# Nanobody mutations at the interface with a bacterial DUF4031 domain-containing protein

The target was a DUF4031 domain-containing protein from Bacteria.

Target sequence: MAVYVDRARHPFRGMMMCHMLADSLDELHAMALAIGMKREWFQPISTPHYDLDVELRAMAVERGAIEIDRKRTVQIIREWRKMKLRSADIPVRMI

Starting nanobody, numbered sequentially along the chain: QVQLQESGGGSVQPGGSLTLSCAASGYPLKGYIMGWFRQAPGKENEGVAAISRLGTRITYADSVKGRFTISRDNAKDTVYLRMNSLKPEDTAIYYCASYRFSLSLGEEPDYWGQGTQVTVSS

Predicted starting complex, target first:
């Protein structure tokens, strides 16, 4: 059970963005809430994640999120895809 | 929902100073990028200042740079705008605003307050 932050650096509206992933939705949402994010910011499609700027990323790491490289990120994405292929459809309905 | 309430507006002579406060409730302020924008009568909204979630990055409009200072106190869920060397052109309703992911002054805020009037006249 863990929460992860990747090392992506996407410029967006004066910010630098990365992704926050987790082994489960409960862990993902609990971390997001703890660092001050709103549930409506959740991105449920493809691989469930939140987008973080540099400051949110730092808050997550301070609370125990694990920094991961590209290779580990791909592994996590593949695990989520396997779960979707084995189950019917489990979209997390947000907003 | 975050709710924003501005205070500290008023009338002042040119060259004077005012400090605006913005109290946030309903959600912790630390999750938001915060800013101020203003609207003079008959004019479009103008972004004034923005401050990142932890205060490590700050943006000002060219028209206020060097005269205005934005700051935040996340423990008190409050944002401030200290305005010095006020000019008649600064006369406007000032709004506290919150942003999900924008430090750019041209972006529409996610939430804003009811505004506080600042009037600069001799």
């Amino acid at each position: 059970m863990a929460v992860y932050v990747d090392r992506a650096r996407h410029p967006f509206r004066g910010m630098m963005m990365c992704h926050m992933l987790a082994d489960s939705l409960d862990e993902l949402h609990a971390m997001a809430l703890a660092i001050g994010m709103k549930r409506e910011w959740f991105q449920p499609i493809s691989t469930p994640h939140y987008d973080l700027d540099v400051e949110l990323r730092a808050m997550a790491v301070e609370r125990g999120a694990i920094e991961i490289d590209r290779k580990r990120t791909v592994q996590i994405i593949r695990e989520w895809r396997k779960m979707k292929l084995r189950s019917a459809d489990i979209p997390v309905r947000m907003i | 929902q975050v709710q924003l309430q501005e205070s500290g507006g008023g009338s002042v002579q040119p060259g004077g100073s005012l400090t605006l406060s913005c109290a946030a409730s309903g959600y912790p302020l630390k999750g938001y990028i915060m800013g101020w924008f203003r609207q003079a009568p008959g004019k479009e909204n103008e972004g004034v200042a923005a401050i990142s979630r932890l205060g490590t990055r700050i943006t000002y409009a060219d028209s206020v740079k060097g005269r205005f200072t934005i700051s935040r106190d996340n423990a008190k869920d409050t944002v401030y705008l200290r305005m010095n060397s006020l000019k008649p052109e600064d006369t406007a309703i000032y709004y506290c605003a919150s942003y999900r992911f924008s430090l750019s002054l041209g972006e529409e805020p996610d939430y804003w307050g009811q505004g506080t009037q600042v009037t600069v006249s001799s």

All structures and effects reported here came from computational prediction, and none was measured.

## CDR2 and the helix around target Glu55

The first candidate carried p.Thr56Trp in CDR2, where the threonine had hydrogen-bonded to target Glu55. Predicted binding was stronger than for the starting design, and this candidate became the baseline. The tryptophan lay against target Val54, Glu55 and Ala58. Its broad ring probably covered enough of this helix to outweigh the loss of a small polar contact.

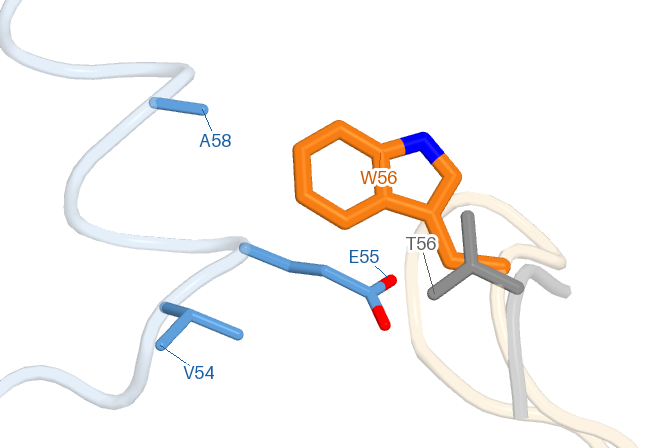
The p.Thr56Trp site with target Val54, Glu55 and Ala58, showing the old side chain in gray, the new one in orange and target residues in blue. Only one of the repeated predictions is pictured each time, with dashes for its possible hydrogen bonds; the text counts only contacts that most of the models share.

The mutation p.Arg53Gly removed a CDR2 side chain that formed a salt bridge with target Asp53 and packed against target Glu55, Leu56 and Met59. The mutant was expected to bind far less avidly than the baseline and was set aside. The nanobody adopted a different pose, with the glycine backbone hydrogen-bonded to target Asp23 and Ser24. This relocation suggested that the arginine's charge and long aliphatic stem helped hold the original site.

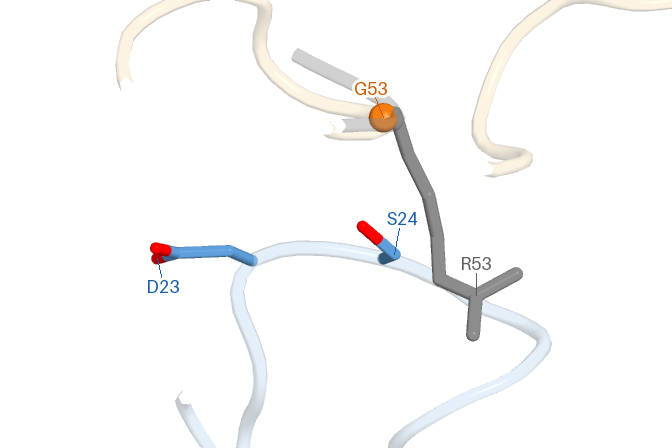
The p.Arg53Gly site with target Asp23 and Ser24, with the earlier binder superposed on the new pose.

The next candidate combined p.Arg53Val, p.Trp56Leu and p.Arg100Phe. The first two replaced residues lying along the target's Glu55 helix, and the third replaced a CDR3 arginine resting on target Trp41. Binding was predicted to be greatly weakened, so the baseline stood. No reliable pose emerged. Loss of the salt bridge to target Asp53 was a plausible contributor, but the three effects could not be separated.

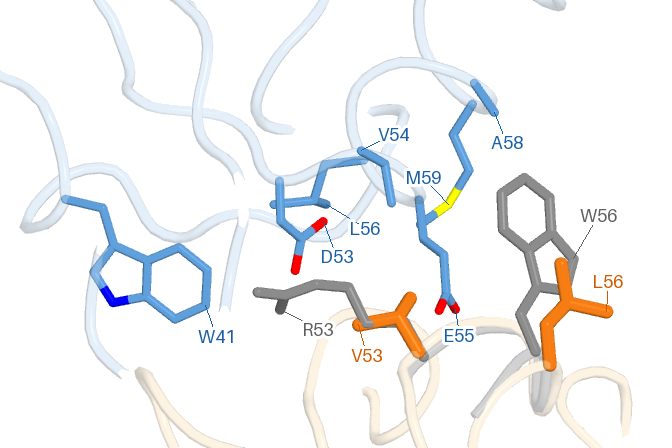
The p.Arg53Val and p.Trp56Leu sites, overlaid on the earlier pose, with target Trp41, Asp53, Val54, Glu55, Leu56, Ala58 and Met59.

## CDR1 and CDR3 around target Trp41 and Met17

In CDR1, p.Tyr32Phe removed the hydroxyl from a ring that packed against target Lys38 and Trp41. The complex was predicted to form more readily, and the mutation joined the baseline. Phenylalanine kept both partners, so the contacts alone did not explain the gain. The hydroxyl had made no evident hydrogen bond to the target, and a wholly nonpolar ring may have been easier to bury.

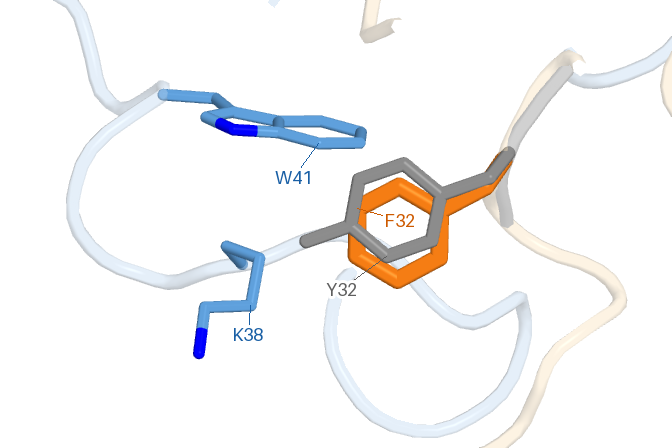
The p.Tyr32Phe site with target Lys38 and Trp41.

One candidate changed all three loops with p.Ile33Gln, p.Leu54Ala and p.Glu107Asn. The isoleucine had touched target Met15, the leucine target Glu55 and Met59, and the glutamate had formed a salt bridge with target Arg13. This variant was dropped as a far poorer predicted binder. It could not be placed on the target with confidence. Reduced packing against two methionines and a lost charge pair were all possible causes.

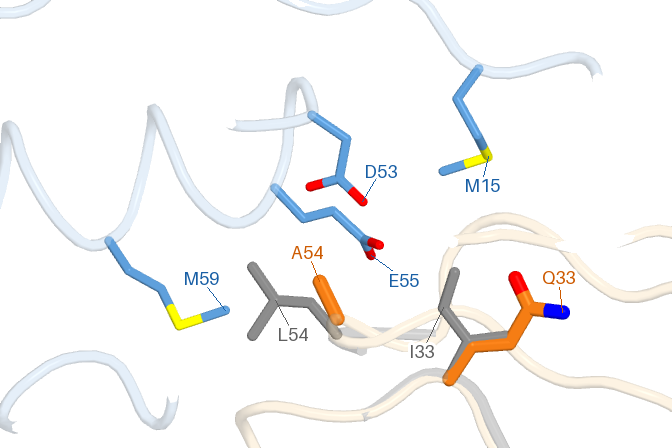
The p.Leu54Ala and p.Ile33Gln sites, overlaid on the earlier pose, with target Met15, Asp53, Glu55 and Met59.

The CDR3 mutation p.Phe101Glu replaced a ring that sat among target Phe12, Met17, Asp51 and Leu56. Computed binding was much weaker, and the phenylalanine stayed. The candidate had no dependable binding mode. A carboxylate was probably ill suited to this largely nonpolar site, where it would have had to shed water and approach the like charge of target Asp51.

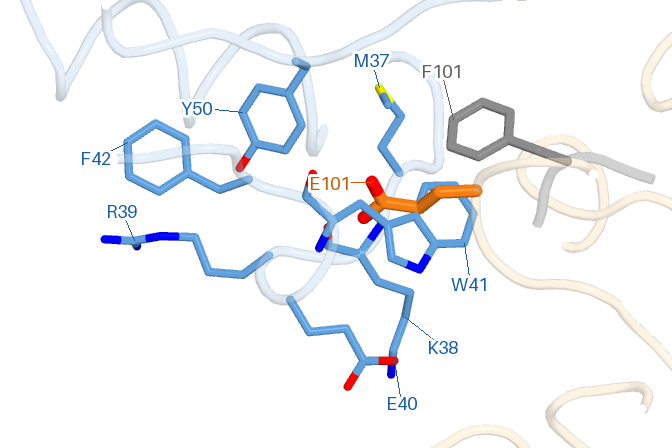
The p.Phe101Glu site, overlaid on the earlier pose, with target Met37 through Phe42 and Tyr50.

With p.Phe32Leu, an aliphatic side chain replaced the CDR1 ring next to target Lys38 and Trp41. The mutant was expected to bind less avidly than the baseline and was not kept. Leucine made no steady contact with the target. Binder Phe101 gained packing against target Trp41 and binder Ser102 against target Arg13, while binder Lys30 lost contact with target Gly36. Position 32 appeared to need the reach and flat face of an aromatic ring.

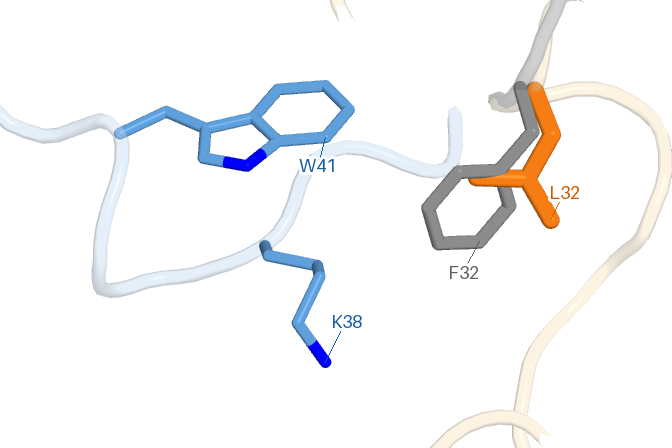
The p.Phe32Leu site with target Lys38 and Trp41.

The mutations p.Arg53Asn, p.Arg100Met and p.Phe101Trp were tested together. In this baseline the two arginines formed salt bridges with target Asp53 and Glu40, respectively, and the phenylalanine occupied the site lined by target Phe12 and Met17. The prediction was for severely weakened binding, and the baseline was retained. No trustworthy pose was found. Either lost charge pair, or crowding by the larger ring, could have been responsible.

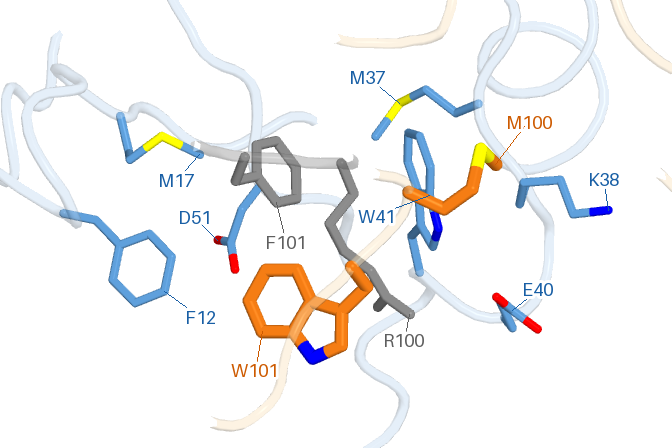
The p.Phe101Trp and p.Arg100Met sites, overlaid on the earlier pose, with target Phe12, Met17, Glu40, Trp41 and Asp51.

Another candidate altered CDR3 alone, through p.Phe101Tyr, p.Ser102Gly and p.Glu107Asp. Beside the packed phenylalanine, the serine had only grazed target Arg13, whereas the glutamate had formed a salt bridge with it. The complex was predicted to form more readily, and all three mutations entered the baseline.

The tyrosine kept contact with target Phe12, Met17 and Asp51, gave up target Leu56, and added a hydrogen bond to the backbone of target Asp51. The glycine lightly touched target Arg13 and Met15, and the shorter aspartate only brushed target Arg13. The new hydrogen bond was a plausible source of the gain, although no mutation was isolated. The salt bridge was apparently dispensable in this setting.

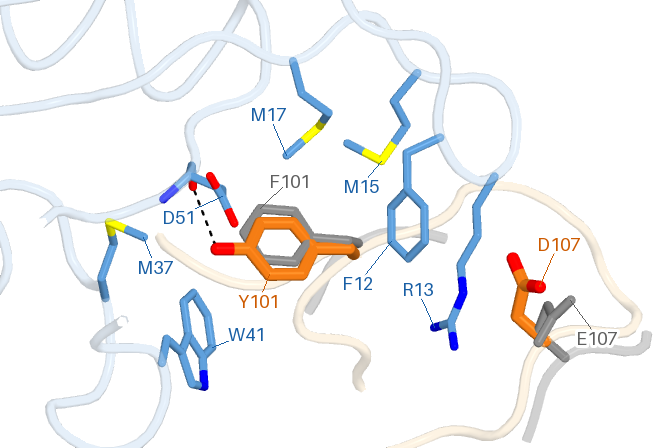
The p.Phe101Tyr and p.Glu107Asp sites with target Phe12, Arg13, Met15, Met17 and Asp51.

## Aromatic positions across the three loops

The CDR1 mutation p.Tyr27Glu replaced a residue that packed against target Leu33, Gly36, Met37 and Lys38 and hydrogen-bonded to the backbone of target Met37. The variant was predicted to bind far worse and was discarded. The pose shifted, and the glutamate engaged only target Lys38, with which it formed a salt bridge. An exposed charge pair seemed a poor substitute for a ring spanning this stretch of the target.

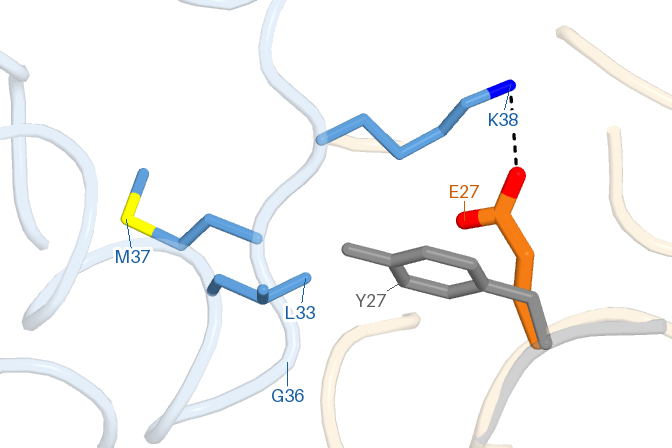
The p.Tyr27Glu site with target Leu33, Gly36, Met37 and Lys38.

Three starting residues were restored by p.Phe32Tyr, p.Tyr101Phe and p.Asp107Glu. The outgoing phenylalanine had contacted target Lys38 and Trp41, the tyrosine had bonded to the backbone of target Asp51, and the aspartate had skimmed target Arg13. Modelled binding was weaker, and the baseline was unchanged.

The restored tyrosine kept the same partners, position 101 regained target Leu56 but lost its hydrogen bond, and the salt bridge to target Arg13 returned. Binder Tyr111 also gained a hydrogen bond to target Lys38, while binder Lys30 lost target Gly36. The result agreed with the earlier preference for phenylalanine at position 32, and suggested that binder Gly102 could not by itself make up for the three reversions.

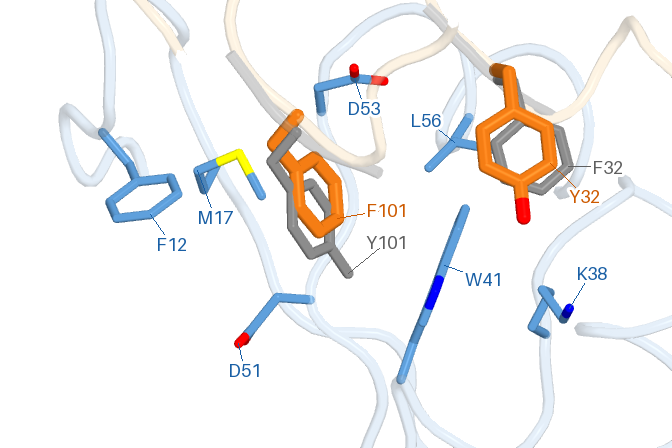
The p.Tyr101Phe and p.Phe32Tyr sites with target Phe12, Met17, Lys38, Trp41, Asp51 and Leu56.

The reversion p.Trp56Thr removed the CDR2 ring from target Val54, Glu55 and Ala58. The mutant was expected to bind much less avidly, so tryptophan remained. Threonine made only marginal contact with target Glu55, and the backbone hydrogen bonds from binder positions 55 and 56 to that residue disappeared. The tryptophan may therefore have both covered the helix and held the CDR2 backbone against it.

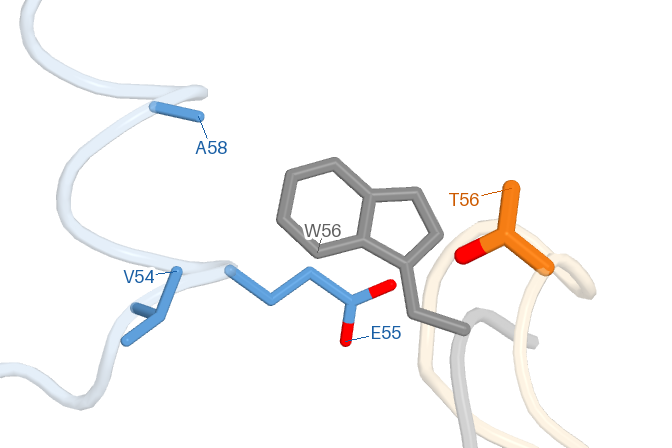
The p.Trp56Thr site with target Val54, Glu55 and Ala58.

The mutation p.Tyr101Asn put a small amide in place of the ring that contacted target Phe12, Met17 and Asp51. Predicted binding fell sharply relative to the baseline, which was kept. Asparagine retained only a faint contact with target Met17. Together with the glutamate result, this suggested that the site needed aromatic bulk and that hydrogen-bonding capacity alone was insufficient.

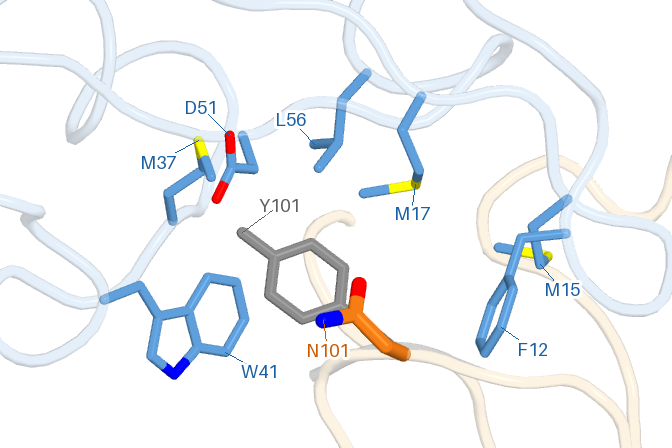
The p.Tyr101Asn site with target Phe12, Met15, Met17, Trp41, Asp51 and Leu56.

A further CDR3 candidate combined p.Tyr101Phe, p.Gly102Ile and p.Asp107Ala. The tyrosine had supplied the hydrogen bond to target Asp51, and the other two residues had lightly touched target Arg13. The complex was predicted to form far less readily, and the candidate was rejected.

The isoleucine packed against target Arg13, but the phenylalanine reached only target Met17 and Asp51, and the alanine had no lasting contact. Binder Ile33 lost target Met15, and binder Lys30 moved away from the like charge of target Arg63. Because phenylalanine had been tolerated at position 101 before, distortion of the loop by the branched isoleucine was one possible explanation, though it was not tested alone.

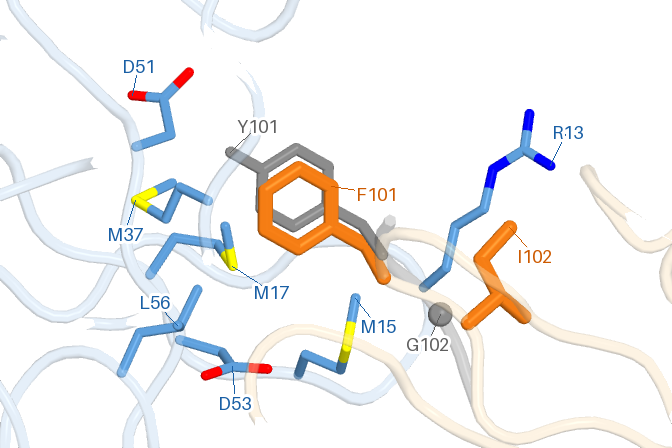
The p.Tyr101Phe and p.Gly102Ile sites with target Arg13, Met15, Met17, Asp51 and Leu56.

## Small and aliphatic loop residues

In CDR2, p.Ser52Arg replaced a serine that hydrogen-bonded to target Glu55. The variant was dropped, with a large predicted loss of binding. It yielded no convincing pose. Although arginine was complementary in charge to the glutamate, it was probably too long for a space that suited a short hydroxyl side chain.

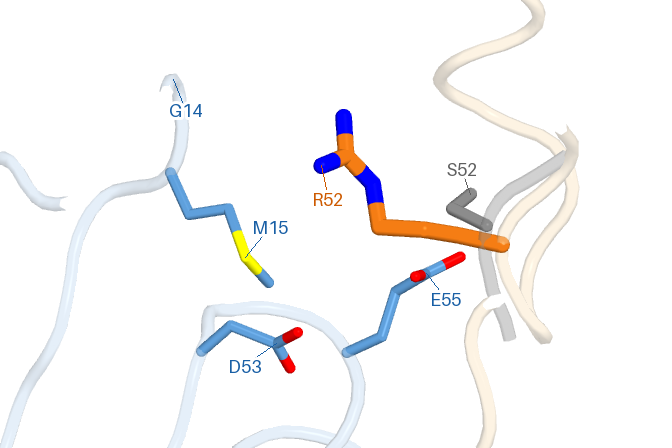
The p.Ser52Arg site, overlaid on the earlier pose, with target Gly14, Met15, Asp53 and Glu55.

The CDR3 mutation p.Leu103Ser changed a residue that had only slight contact with target Arg13. Computed binding was much weaker, and leucine was retained. The placement of the nanobody became uncertain. So small a contact did not account for the effect, and the leucine may instead have supported the shape of CDR3.

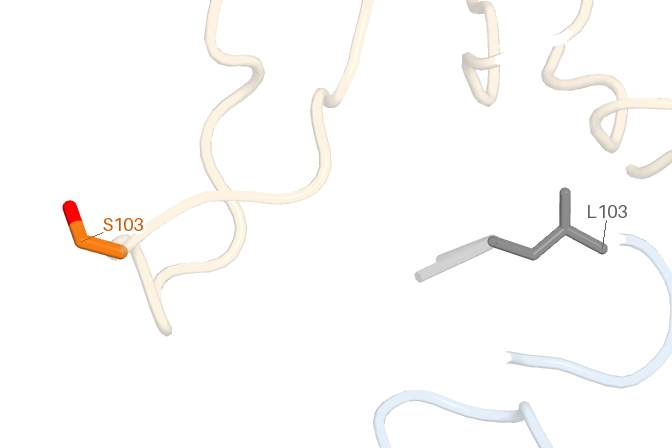
The p.Leu103Ser site, overlaid on the earlier pose, with no target residue close enough to be drawn.

The mutation p.Ile33Met exchanged the CDR1 residue touching target Met15 for another nonpolar one. The mutant was expected to bind far less avidly and was not carried forward. No well-defined complex was obtained. Hydrophobicity alone seemed insufficient, and the compact, branched shape of isoleucine may have mattered, in keeping with the earlier candidate that included glutamine here.

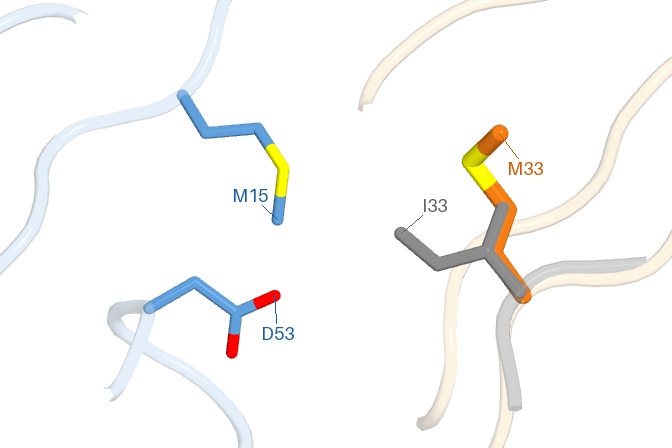
The p.Ile33Met site, overlaid on the earlier pose, with target Met15 and Asp53.

The mutation p.Gly31Met added a side chain where CDR1 passed lightly over target Ile35, Gly36 and Trp41. Binding was predicted to be weakened, and the baseline stayed. Methionine packed against those three residues and target Met37. In CDR3, binder Ser104 gained contact with target Arg13 and binder Asp107 formed a salt bridge with it.

However, binder Tyr27 lost its packing against target Leu33 and Gly36, and its hydrogen bond moved from the backbone of target Met37 to that of target Gly36. The added bulk probably displaced a more valuable neighbor.

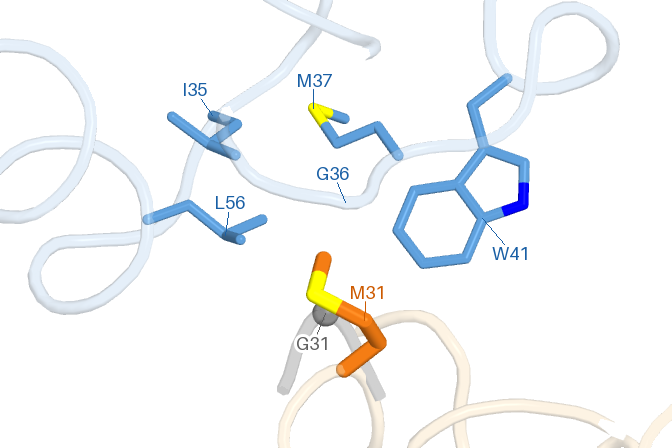
The p.Gly31Met site with target Ile35, Gly36, Met37, Trp41 and Leu56.

## The complete interface

The best design carried p.Tyr32Phe, p.Thr56Trp, p.Phe101Tyr, p.Ser102Gly and p.Glu107Asp. It was predicted to bind far better than the starting nanobody, with a confidently modelled interface.

Final sequence: QVQLQESGGGSVQPGGSLTLSCAASGYPLKGFIMGWFRQAPGKENEGVAAISRLGWRITYADSVKGRFTISRDNAKDTVYLRMNSLKPEDTAIYYCASYRYGLSLGDEPDYWGQGTQVTVSS

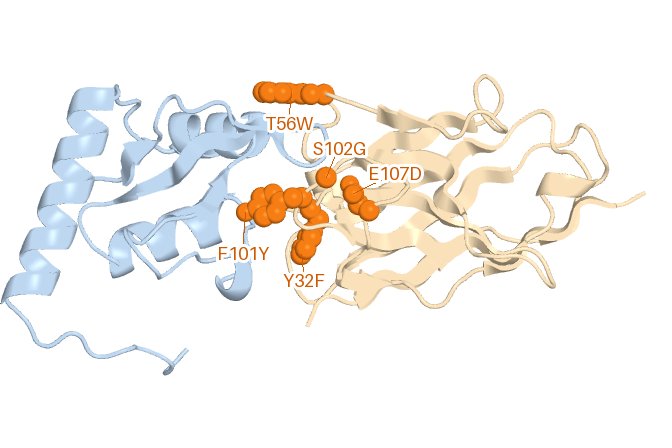
The whole final complex, with the target in pale blue, the binder in pale orange and side chains that differ from the start as orange spheres.

The predictions favored four aromatic residues on the binder. Tyr27 covered target Leu33 and Gly36 through Lys38, Phe32 lay against target Lys38 and Trp41, and Trp56 rested on target Val54, Glu55 and Ala58. Tyr101 packed against target Phe12 and Met17 and bonded to the backbone of target Asp51. Its advantage over phenylalanine was seen only alongside other mutations, as was that of binder Gly102 and Asp107 over the residues they replaced.

Around these rings, the predictions favored a long, positive side chain at binder position 53 to pair with target Asp53, and a small serine at position 52 to join the CDR2 backbone in bonding to target Glu55. They also favored keeping binder Gly31, Ile33 and Leu103, despite their modest contacts.

The models disfavored replacing any of the four rings with a smaller or charged residue, and adding bulk at binder positions 31 or 52. Salt bridges to target Lys38 or Arg13 did not rescue candidates that had lost aromatic packing or backbone hydrogen bonds elsewhere in the interface.